Mutating a nanobody against an Aquirufa DUF2384 protein

The target is a DUF2384 domain-containing protein from Aquirufa.

Target sequence: MKDQIGYNKKRKDKSLLKDSHCELEILVAELVDYGIEVFNKEEDKFHRWMNKPNDSLDKNTPESLLDSIVGIQEVRNCLNRIEFGNLA

Starting nanobody: DVQLVESGGGLVQAGGSLRLSCAASGFIIKWRPMYWGRQAPGKGREWVSGILAISGITAYASSVKGRFTISRDNAKNTLYLQMNNLKPEDTALYYCVKPRRSSTVLLLGDDDLAYWGQGTQVTVSS

Folding the sequences together gives this model.
């Protein structure tokens, strides 16, 4: 229901979008959307992968690296290897 | 299938408190921002509160700031809204809202749809 939805028309009250932390949160949100697609929209598999220690990440969980731009890039690199390794 | 089931609404006197719950299924709430909205009689839907996925940063409509608290329990896949010092103006049907994509609400993309629960009625008597 697009029309009469006050939620989408009340952008001025959505301070979440104006916080300086929103830039990092946007990058994480895009990473999450990508990761779910890499796992064929199986969110439980994506969730388990994000919480498992990963050798390519020095035994860190992917989730633990989402607090920095560098960490987000490293997790994206792991997802890219899964995605493009399937094309080989 | 995505499902959002709100509960905890009811009739309460002004100054009272209620805690709303939203049980989510078909997705994992941890990985996306989540929101509460409401619709008062004869009015359009209004954004009430939101919580970001990773940072956990919260935000509130000016009309409820200081009185309402959004939170979530990722282990139970459940979103909450604690409502204190309720006023007759808070009378509304309250909805839990999931963006279709994790990035959609942050960017307010025009093409994406949000998923909405059926709502739980909150009625505040004077």
């Amino acid at each position: 229901m697009k029309d009469q939805i006050g939620y989408n028309k009340k952008r001025k009250d959505k301070s979440l979008l104006k916080d300086s932390h929103c830039e990092l949160e946007i990058l994480v949100a895009e990473l999450v959307d990508y990761g779910i697609e890499v796992f064929n929209k199986e969110e439980d598999k994506f969730h388990r992968w994000m919480n498992k220690p990963n050798d390519s990440l020095d035994k860190n969980t992917p989730e633990s690296l989402l607090d920095s731009i560098v960490g987000i890039q490293e997790v994206r690199n792991c997802l890219n290897r899964i995605e493009f390794g399937n094309l080989a | 299938d995505v499902q959002l089931v709100e509960s905890g609404g009811g009739l309460v006197q002004a100054g009272g408190s209620l805690r709303l719950s939203c049980a989510a299924s078909g997705f994992i709430i941890k990985w996306r921002p989540m929101y509460w909205g409401r619709q008062a009689p004869g009015k359009g839907r209004e954004w009430v509160s939101g919580i970001l996925a990773i940072s956990g940063i919260t935000a509130y409509a000016s009309s409820v700031k200081g009185r309402f608290t959004i939170s979530r329990d990722n282990a139970k896949n459940t979103l909450y809204l604690q409502m204190n010092n309720l006023k007759p103006e808070d009378t509304a049907l309250y909805y839990c809202v999931k963006p279709r994509r994790s990035s959609t609400v942050l960017l307010l993309g025009d093409d994406d749809l949000a998923y909405w629960g059926q709502g739980t009625q909150v009625t505040v008597s004077s």

The site is mostly helical. It mixes acidic target residues (Glu25, Asp33, Glu37, Glu43, Glu63) with nonpolar ones (Ala29, Val32, Phe46, Met50, Leu66) and the histidines His21 and His47. All structures and outcomes here are computed, not measured. Each mutant is built on and compared with the current lead, initially the starting nanobody.

1. Problem: Should Leu106→Ile in CDR3 be avoided? Solution: Not necessarily; it is predicted to be neutral. Leucine rests against target Leu17 and Ile26, whereas isoleucine finds no lasting contact as the binder shifts. Those contacts seem dispensable, and the lead stays unchanged.

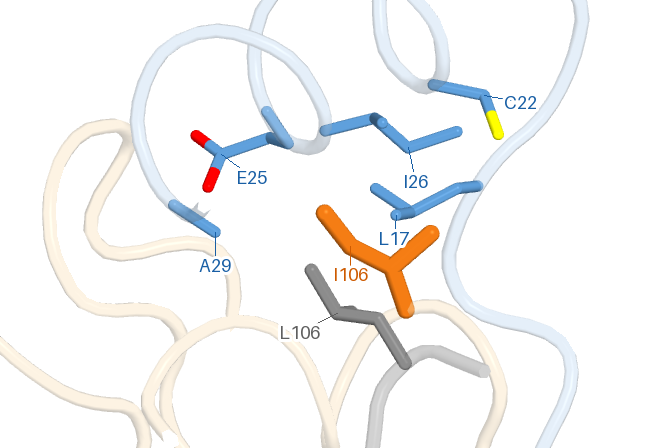
Leu106→Ile, with the old side chain gray, the new one orange, and target residues including Leu17 and Ile26 blue. Each close-up shows one of several predicted models, with close polar atoms joined by dashes; only those that persist from model to model count as bonds in the text.

2. Problem: Can I order Leu108→Val in CDR3 without worrying about losing binding? Solution: Yes, predicted binding holds steady. The pose moves, but neither residue keeps contact with the target, which may explain the indifference. The mutation is not kept.

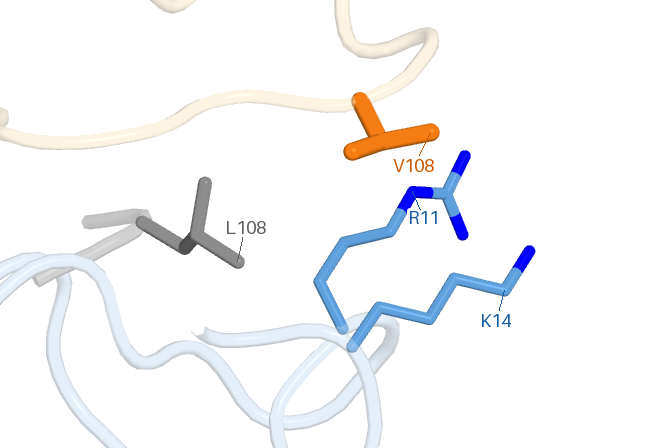
Leu108→Val near target Arg11 and Lys14, with the old binder laid onto the new pose.

3. Problem: Does Leu52→Met in CDR2 affect how the nanobody binds? Solution: It doesn't appear to in the model. Methionine keeps leucine's contact with target Glu25 and, in an altered pose, also reaches Leu16, to no evident benefit. Leucine stays.

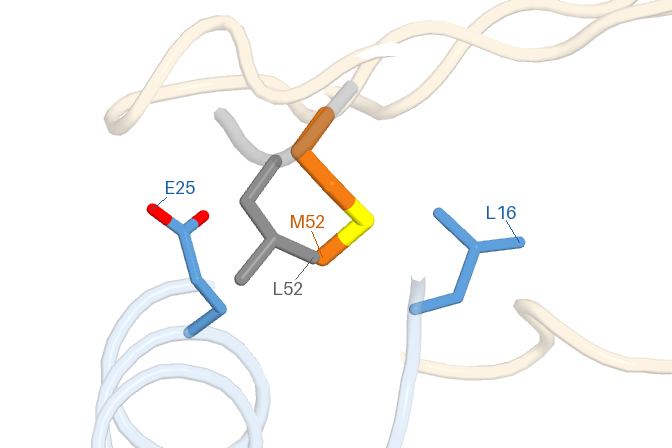
Leu52→Met beside target Leu16 and Glu25.

4. Problem: Should Trp31→Ser in CDR1 be avoided? Solution: Yes, predicted binding drops sharply. Tryptophan lies against target Val32, Phe46, Met50 and Glu63 and hydrogen-bonds to His47. The mutant cannot be placed reliably, probably because serine cannot cover this largely nonpolar patch. Tryptophan stays.

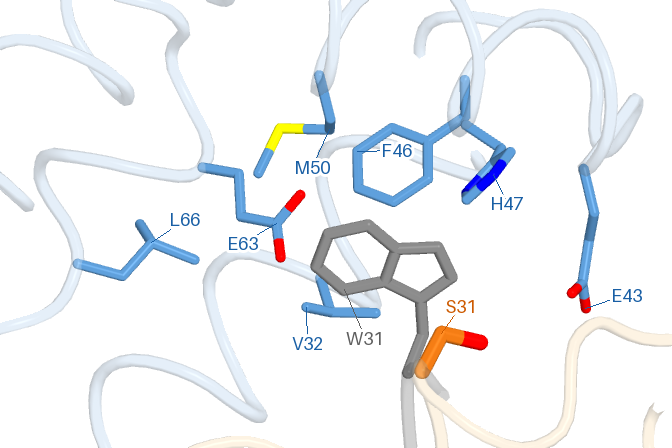
Trp31→Ser on the earlier pose, among target Val32, Phe46, His47 and Met50.

5. Problem: Can I order Ser102→Tyr in CDR3 without losing binding? Solution: No, binding is expected to drop. Serine sits against target Ala29 and hydrogen-bonds to Asp33 through both backbone and hydroxyl. No convincing complex emerges with tyrosine, whose ring may be too bulky here. The lead is unchanged.

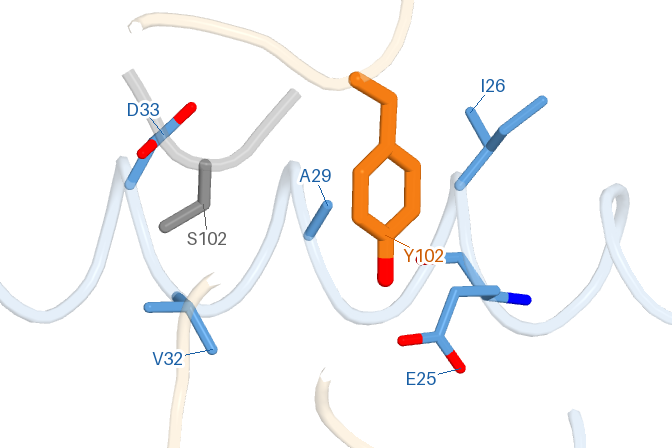
Ser102→Tyr on the earlier pose, near target Ala29, Val32 and Asp33.

6. Problem: Does Ser102→Ala affect binding? Solution: It seems to: predicted binding improves. Alanine gives up the hydroxyl's bond to target Asp33 but keeps the backbone bond, and after a shift it touches Val32 as well as Ala29. A methyl group plausibly suits these nonpolar neighbours better. This mutant becomes the current lead.

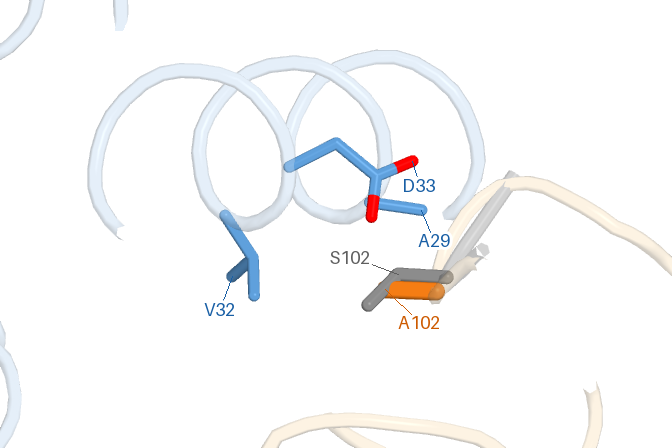
Ser102→Ala beside target Ala29, Val32 and Asp33.

7. Problem: Should Trp31→Phe be avoided? Solution: Yes, computed binding falls steeply. In the current lead, tryptophan holds its earlier contacts and also reaches target Leu66. Phenylalanine yields no dependable pose. It is smaller and lacks the ring NH that can bond to target His47, so aromatic character alone seems insufficient. Tryptophan stays.

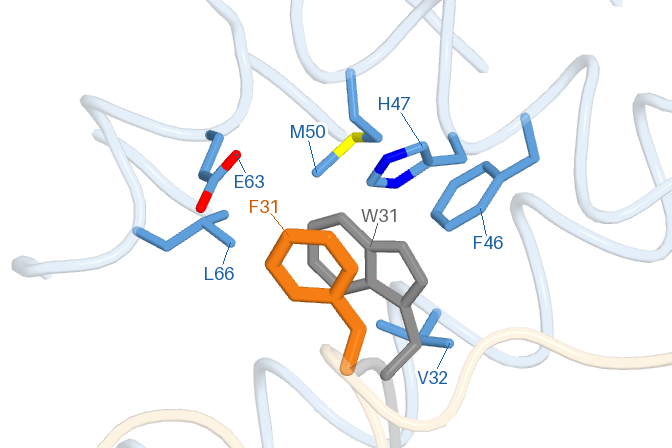
Trp31→Phe on the earlier pose, among target Phe46, His47, Met50 and Leu66.

8. Problem: Can I order Arg32→Tyr in CDR1 without losing binding? Solution: Yes, binding is predicted to improve. A salt bridge to target Glu43 gives way to a hydrogen bond and packing with the same residue. As the binder resettles, its Tyr35, Leu52 and Val105 meet target Leu17, Ser20 and Lys18 respectively, while its Ile57 leaves target His21. The gain may come from the ring, the new pose or both. This mutant becomes the current lead.

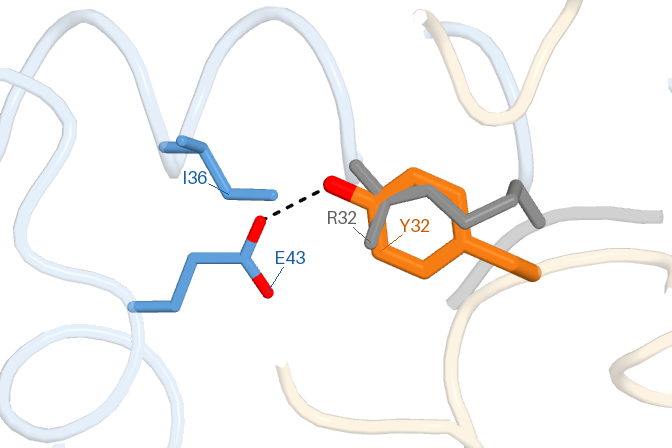
Arg32→Tyr beside target Ile36 and Glu43.

9. Problem: Does Ile51→Pro + Ser103→Gly + Leu107→Ile, spanning CDR2 and CDR3, affect binding? Solution: It seems to: modelled binding improves. Proline grazes target Ile5 and Tyr7, where isoleucine grazed Leu17. Glycine keeps the backbone bond to target Asp33 but sheds serine's side-chain bond and its packing against Ala29 and Glu30. Binder position 107 loses target Ser15. In the shifted pose, binder Ala53 and Ile57 gain packing with target Glu25 and His21, while binder Tyr35, Trp47 and Leu52 lose theirs with target Leu16 or Leu17. No single mutation can be credited, and all three enter the current lead.

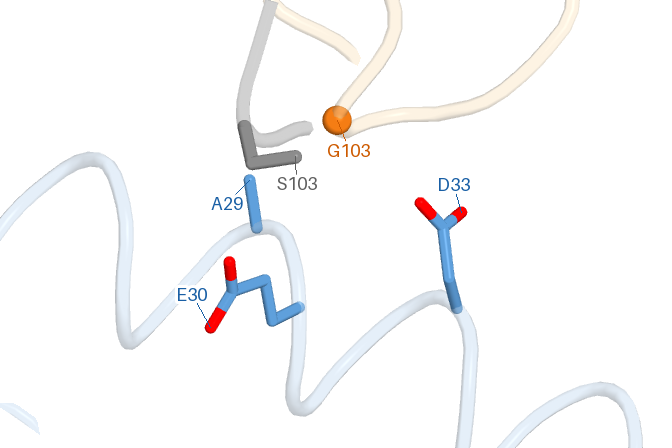
Ser103→Gly beside target Ala29, Glu30 and Asp33.

10. Problem: Should Tyr32→Asp be avoided? Solution: Yes, predicted binding is far weaker. Tyrosine leans on and hydrogen-bonds to target Glu43, whereas the aspartate mutant has no reliable placement. Since arginine and tyrosine both pair with that glutamate, repulsion between like charges is a reasonable inference. Tyrosine stays.

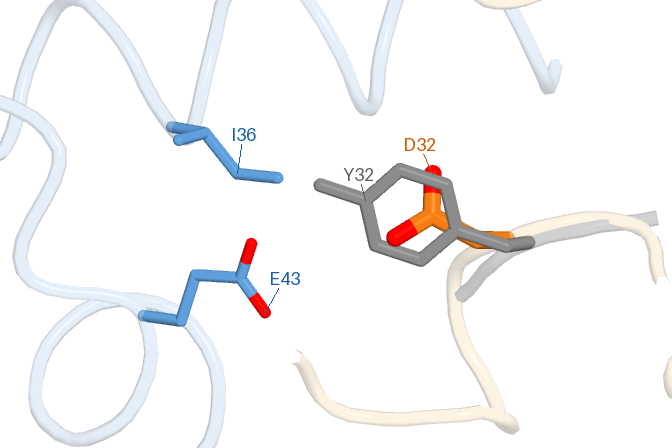
Tyr32→Asp on the earlier pose, near target Ile36 and Glu43.

11. Problem: Can I order Trp31→Arg + Arg101→His + Leu108→Val without losing binding? Solution: No, a large drop is predicted. The mutant lacks both the tryptophan and the CDR3 arginine that forms salt bridges with target Asp33 and Glu37, and its pose is uncertain. Mutants 2, 4 and 7 point to the tryptophan more than the leucine, but the effects are not separated here. None is kept.

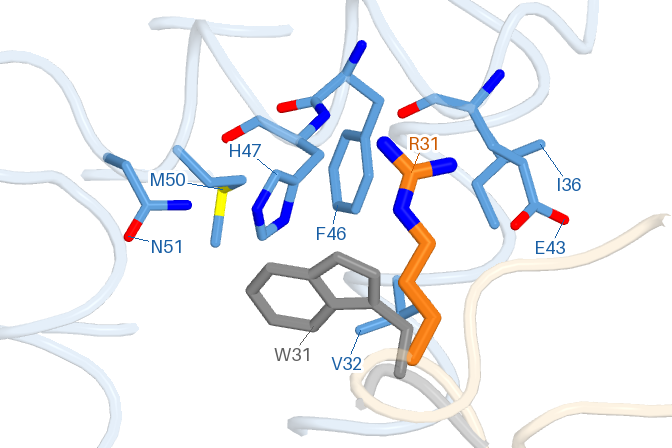
Trp31→Arg on the earlier pose, among target Val32, Phe46, His47 and Met50.

12. Problem: Does Ile28→Thr + Tyr35→Ile + Pro51→Ile, in CDR1 and CDR2, affect binding? Solution: It seems to: computed binding weakens greatly. In the lead, binder Ile28 lies against target Glu43 and His47, with a backbone bond to the former. The tyrosine and proline only brush the target around Ile5. Polar threonine may pack less well, but with three changes and no trustworthy pose, the cause remains open. The lead stands.

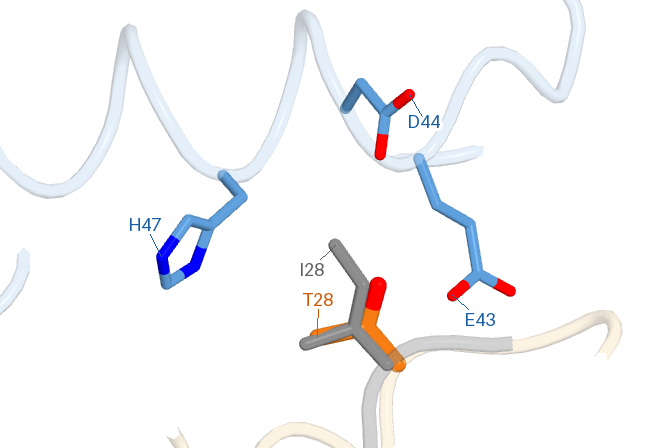
Ile28→Thr on the earlier pose, near target Glu43, Asp44 and His47.

13. Problem: Should Gly50→Pro + Ser55→Thr + Gly103→Asn, in CDR2 and CDR3, be avoided? Solution: Not necessarily; the prediction is neutral. Proline loses a faint contact with target Ile5. Threonine hydrogen-bonds to target Glu25 and packs against it and Val28, while asparagine adds a side-chain bond to Asp33 and contact with Ala29. The pose shifts, adding packing elsewhere too. The contacts do not explain the lack of gain, and the lead is unchanged.

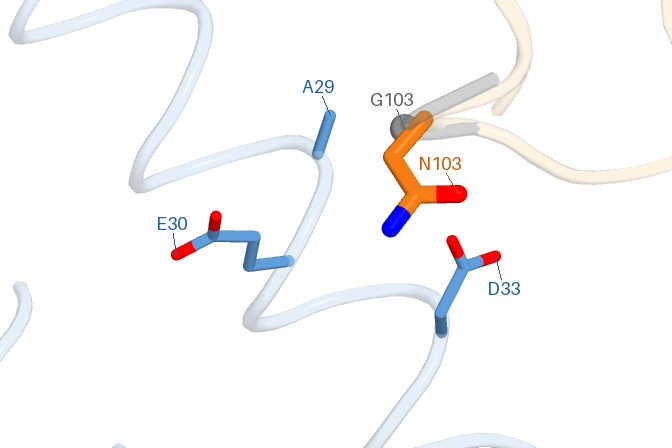
Gly103→Asn beside target Ala29, Glu30 and Asp33.

14. Problem: Can I order Arg101→Gln without losing binding? Solution: Yes, binding is expected to hold steady. In an adjusted pose, glutamine still rests on target Asp33 but forms neither salt bridge, to Asp33 or Glu37. The charge therefore seems optional, perhaps because water competes for these acids. The lead keeps arginine.

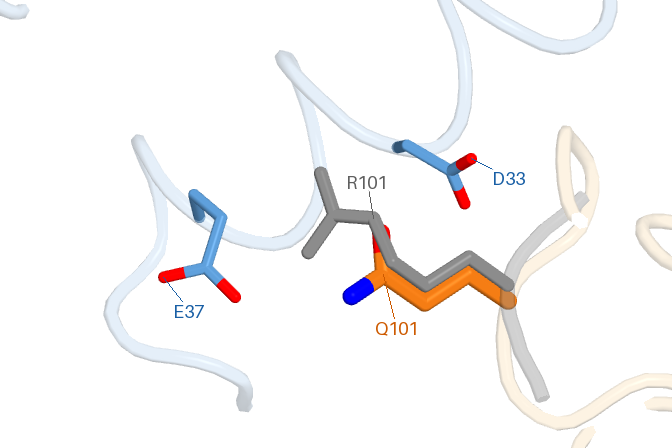
Arg101→Gln beside target Asp33 and Glu37.

15. Problem: Does Ala102→Tyr affect binding? Solution: It seems to: predicted binding weakens severely. Alanine fits against target Ala29 and Val32, with its backbone bonded to Asp33. As in mutant 5, tyrosine leaves the pose unresolved, again suggesting too little room. Alanine stays.

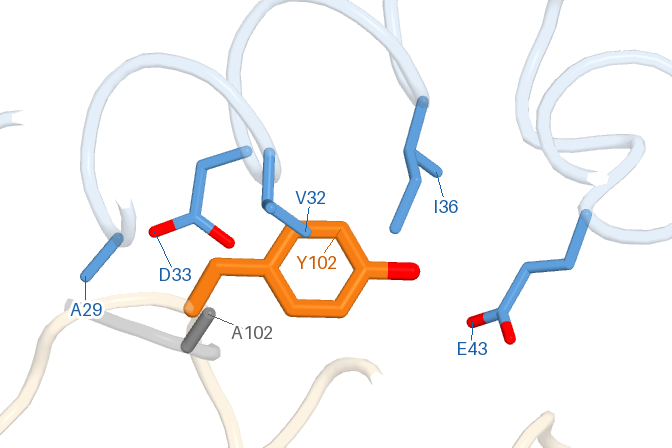
Ala102→Tyr on the earlier pose, near target Ala29, Val32, Asp33 and Ile36.

16. Problem: Should Ala102→Leu be avoided? Solution: Yes, modelled binding drops heavily. Leucine touches target Ala29, Val32 and Asp33, but the binder moves and the backbone bond to Asp33 disappears. Binder Arg101 and Gly103 also lose their hold on that aspartate. The larger side chain probably pushes the loop off the helix. Alanine stays.

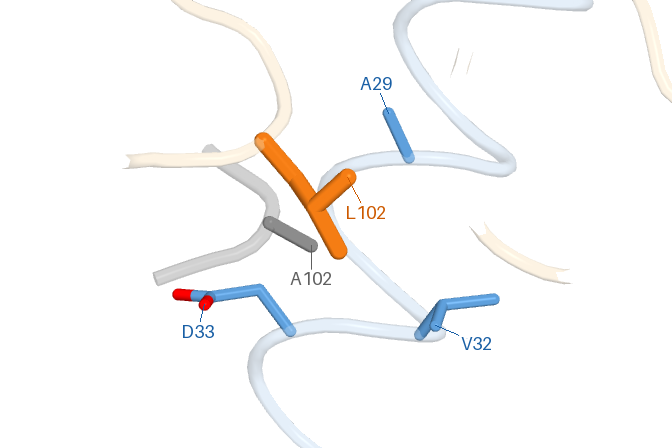
Ala102→Leu beside target Ala29, Val32 and Asp33.

17. Problem: Can I order Ile28→Phe + Tyr35→Gly + Gly50→Asn without losing binding? Solution: No, binding is predicted to drop. Phenylalanine keeps isoleucine's contacts and adds target Asp44, while the other two positions lose their light touch on target Ile5. In the new pose, binder Lys30 meets target His47 and binder Ser55 bonds to target Glu25, but binder Arg101 loses its salt bridge to target Asp33. These mixed changes identify no clear cause. The lead stands.

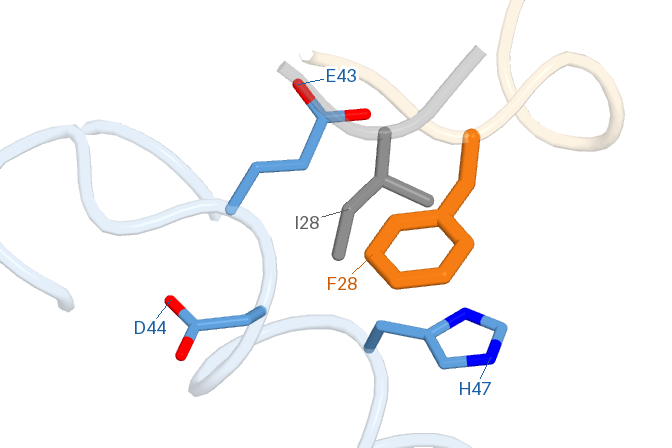
Ile28→Phe beside target Glu43, Asp44 and His47.

The best design overall is mutant 9, carrying Arg32→Tyr + Ile51→Pro + Ser102→Ala + Ser103→Gly + Leu107→Ile. It is predicted to bind far better than the starting nanobody, and its interface is modelled with confidence.

Final sequence: DVQLVESGGGLVQAGGSLRLSCAASGFIIKWYPMYWGRQAPGKGREWVSGPLAISGITAYASSVKGRFTISRDNAKNTLYLQMNNLKPEDTALYYCVKPRRAGTVLILGDDDLAYWGQGTQVTVSS

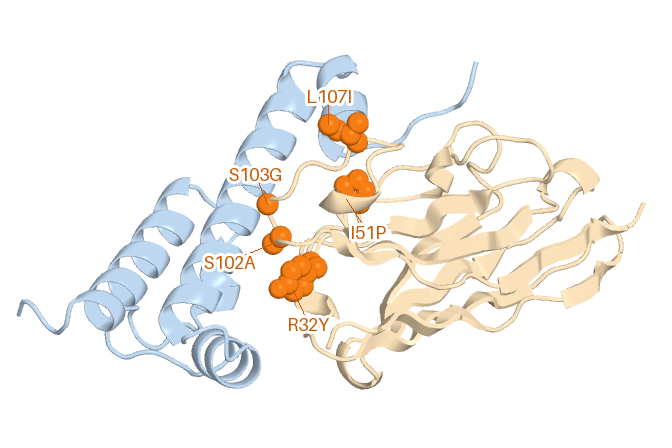
The final complex, with the target pale blue, the binder pale orange, and side chains that differ from the start as orange spheres.

The predictions favor a binder anchored through CDR1 and CDR3. In CDR1, they favor tryptophan at 31, covering target Val32, Phe46 and Met50 and bonding to His47, and tyrosine at 32 against target Glu43. Binder Ile28 adds packing and binder Lys30 a salt bridge to target Glu63, though neither is tested alone. In CDR3, they favor a small alanine at 102, with the backbones of 102 and 103 bonded to target Asp33. Binder Ala53 and Ile57 supply CDR2 contacts with target Glu25 and His21.

Glutamine at binder position 101 and conservative changes at 52, 106 and 108 appear tolerated. The predictions argue against replacing Trp31, even with phenylalanine, putting aspartate at 32, or adding bulk at 102.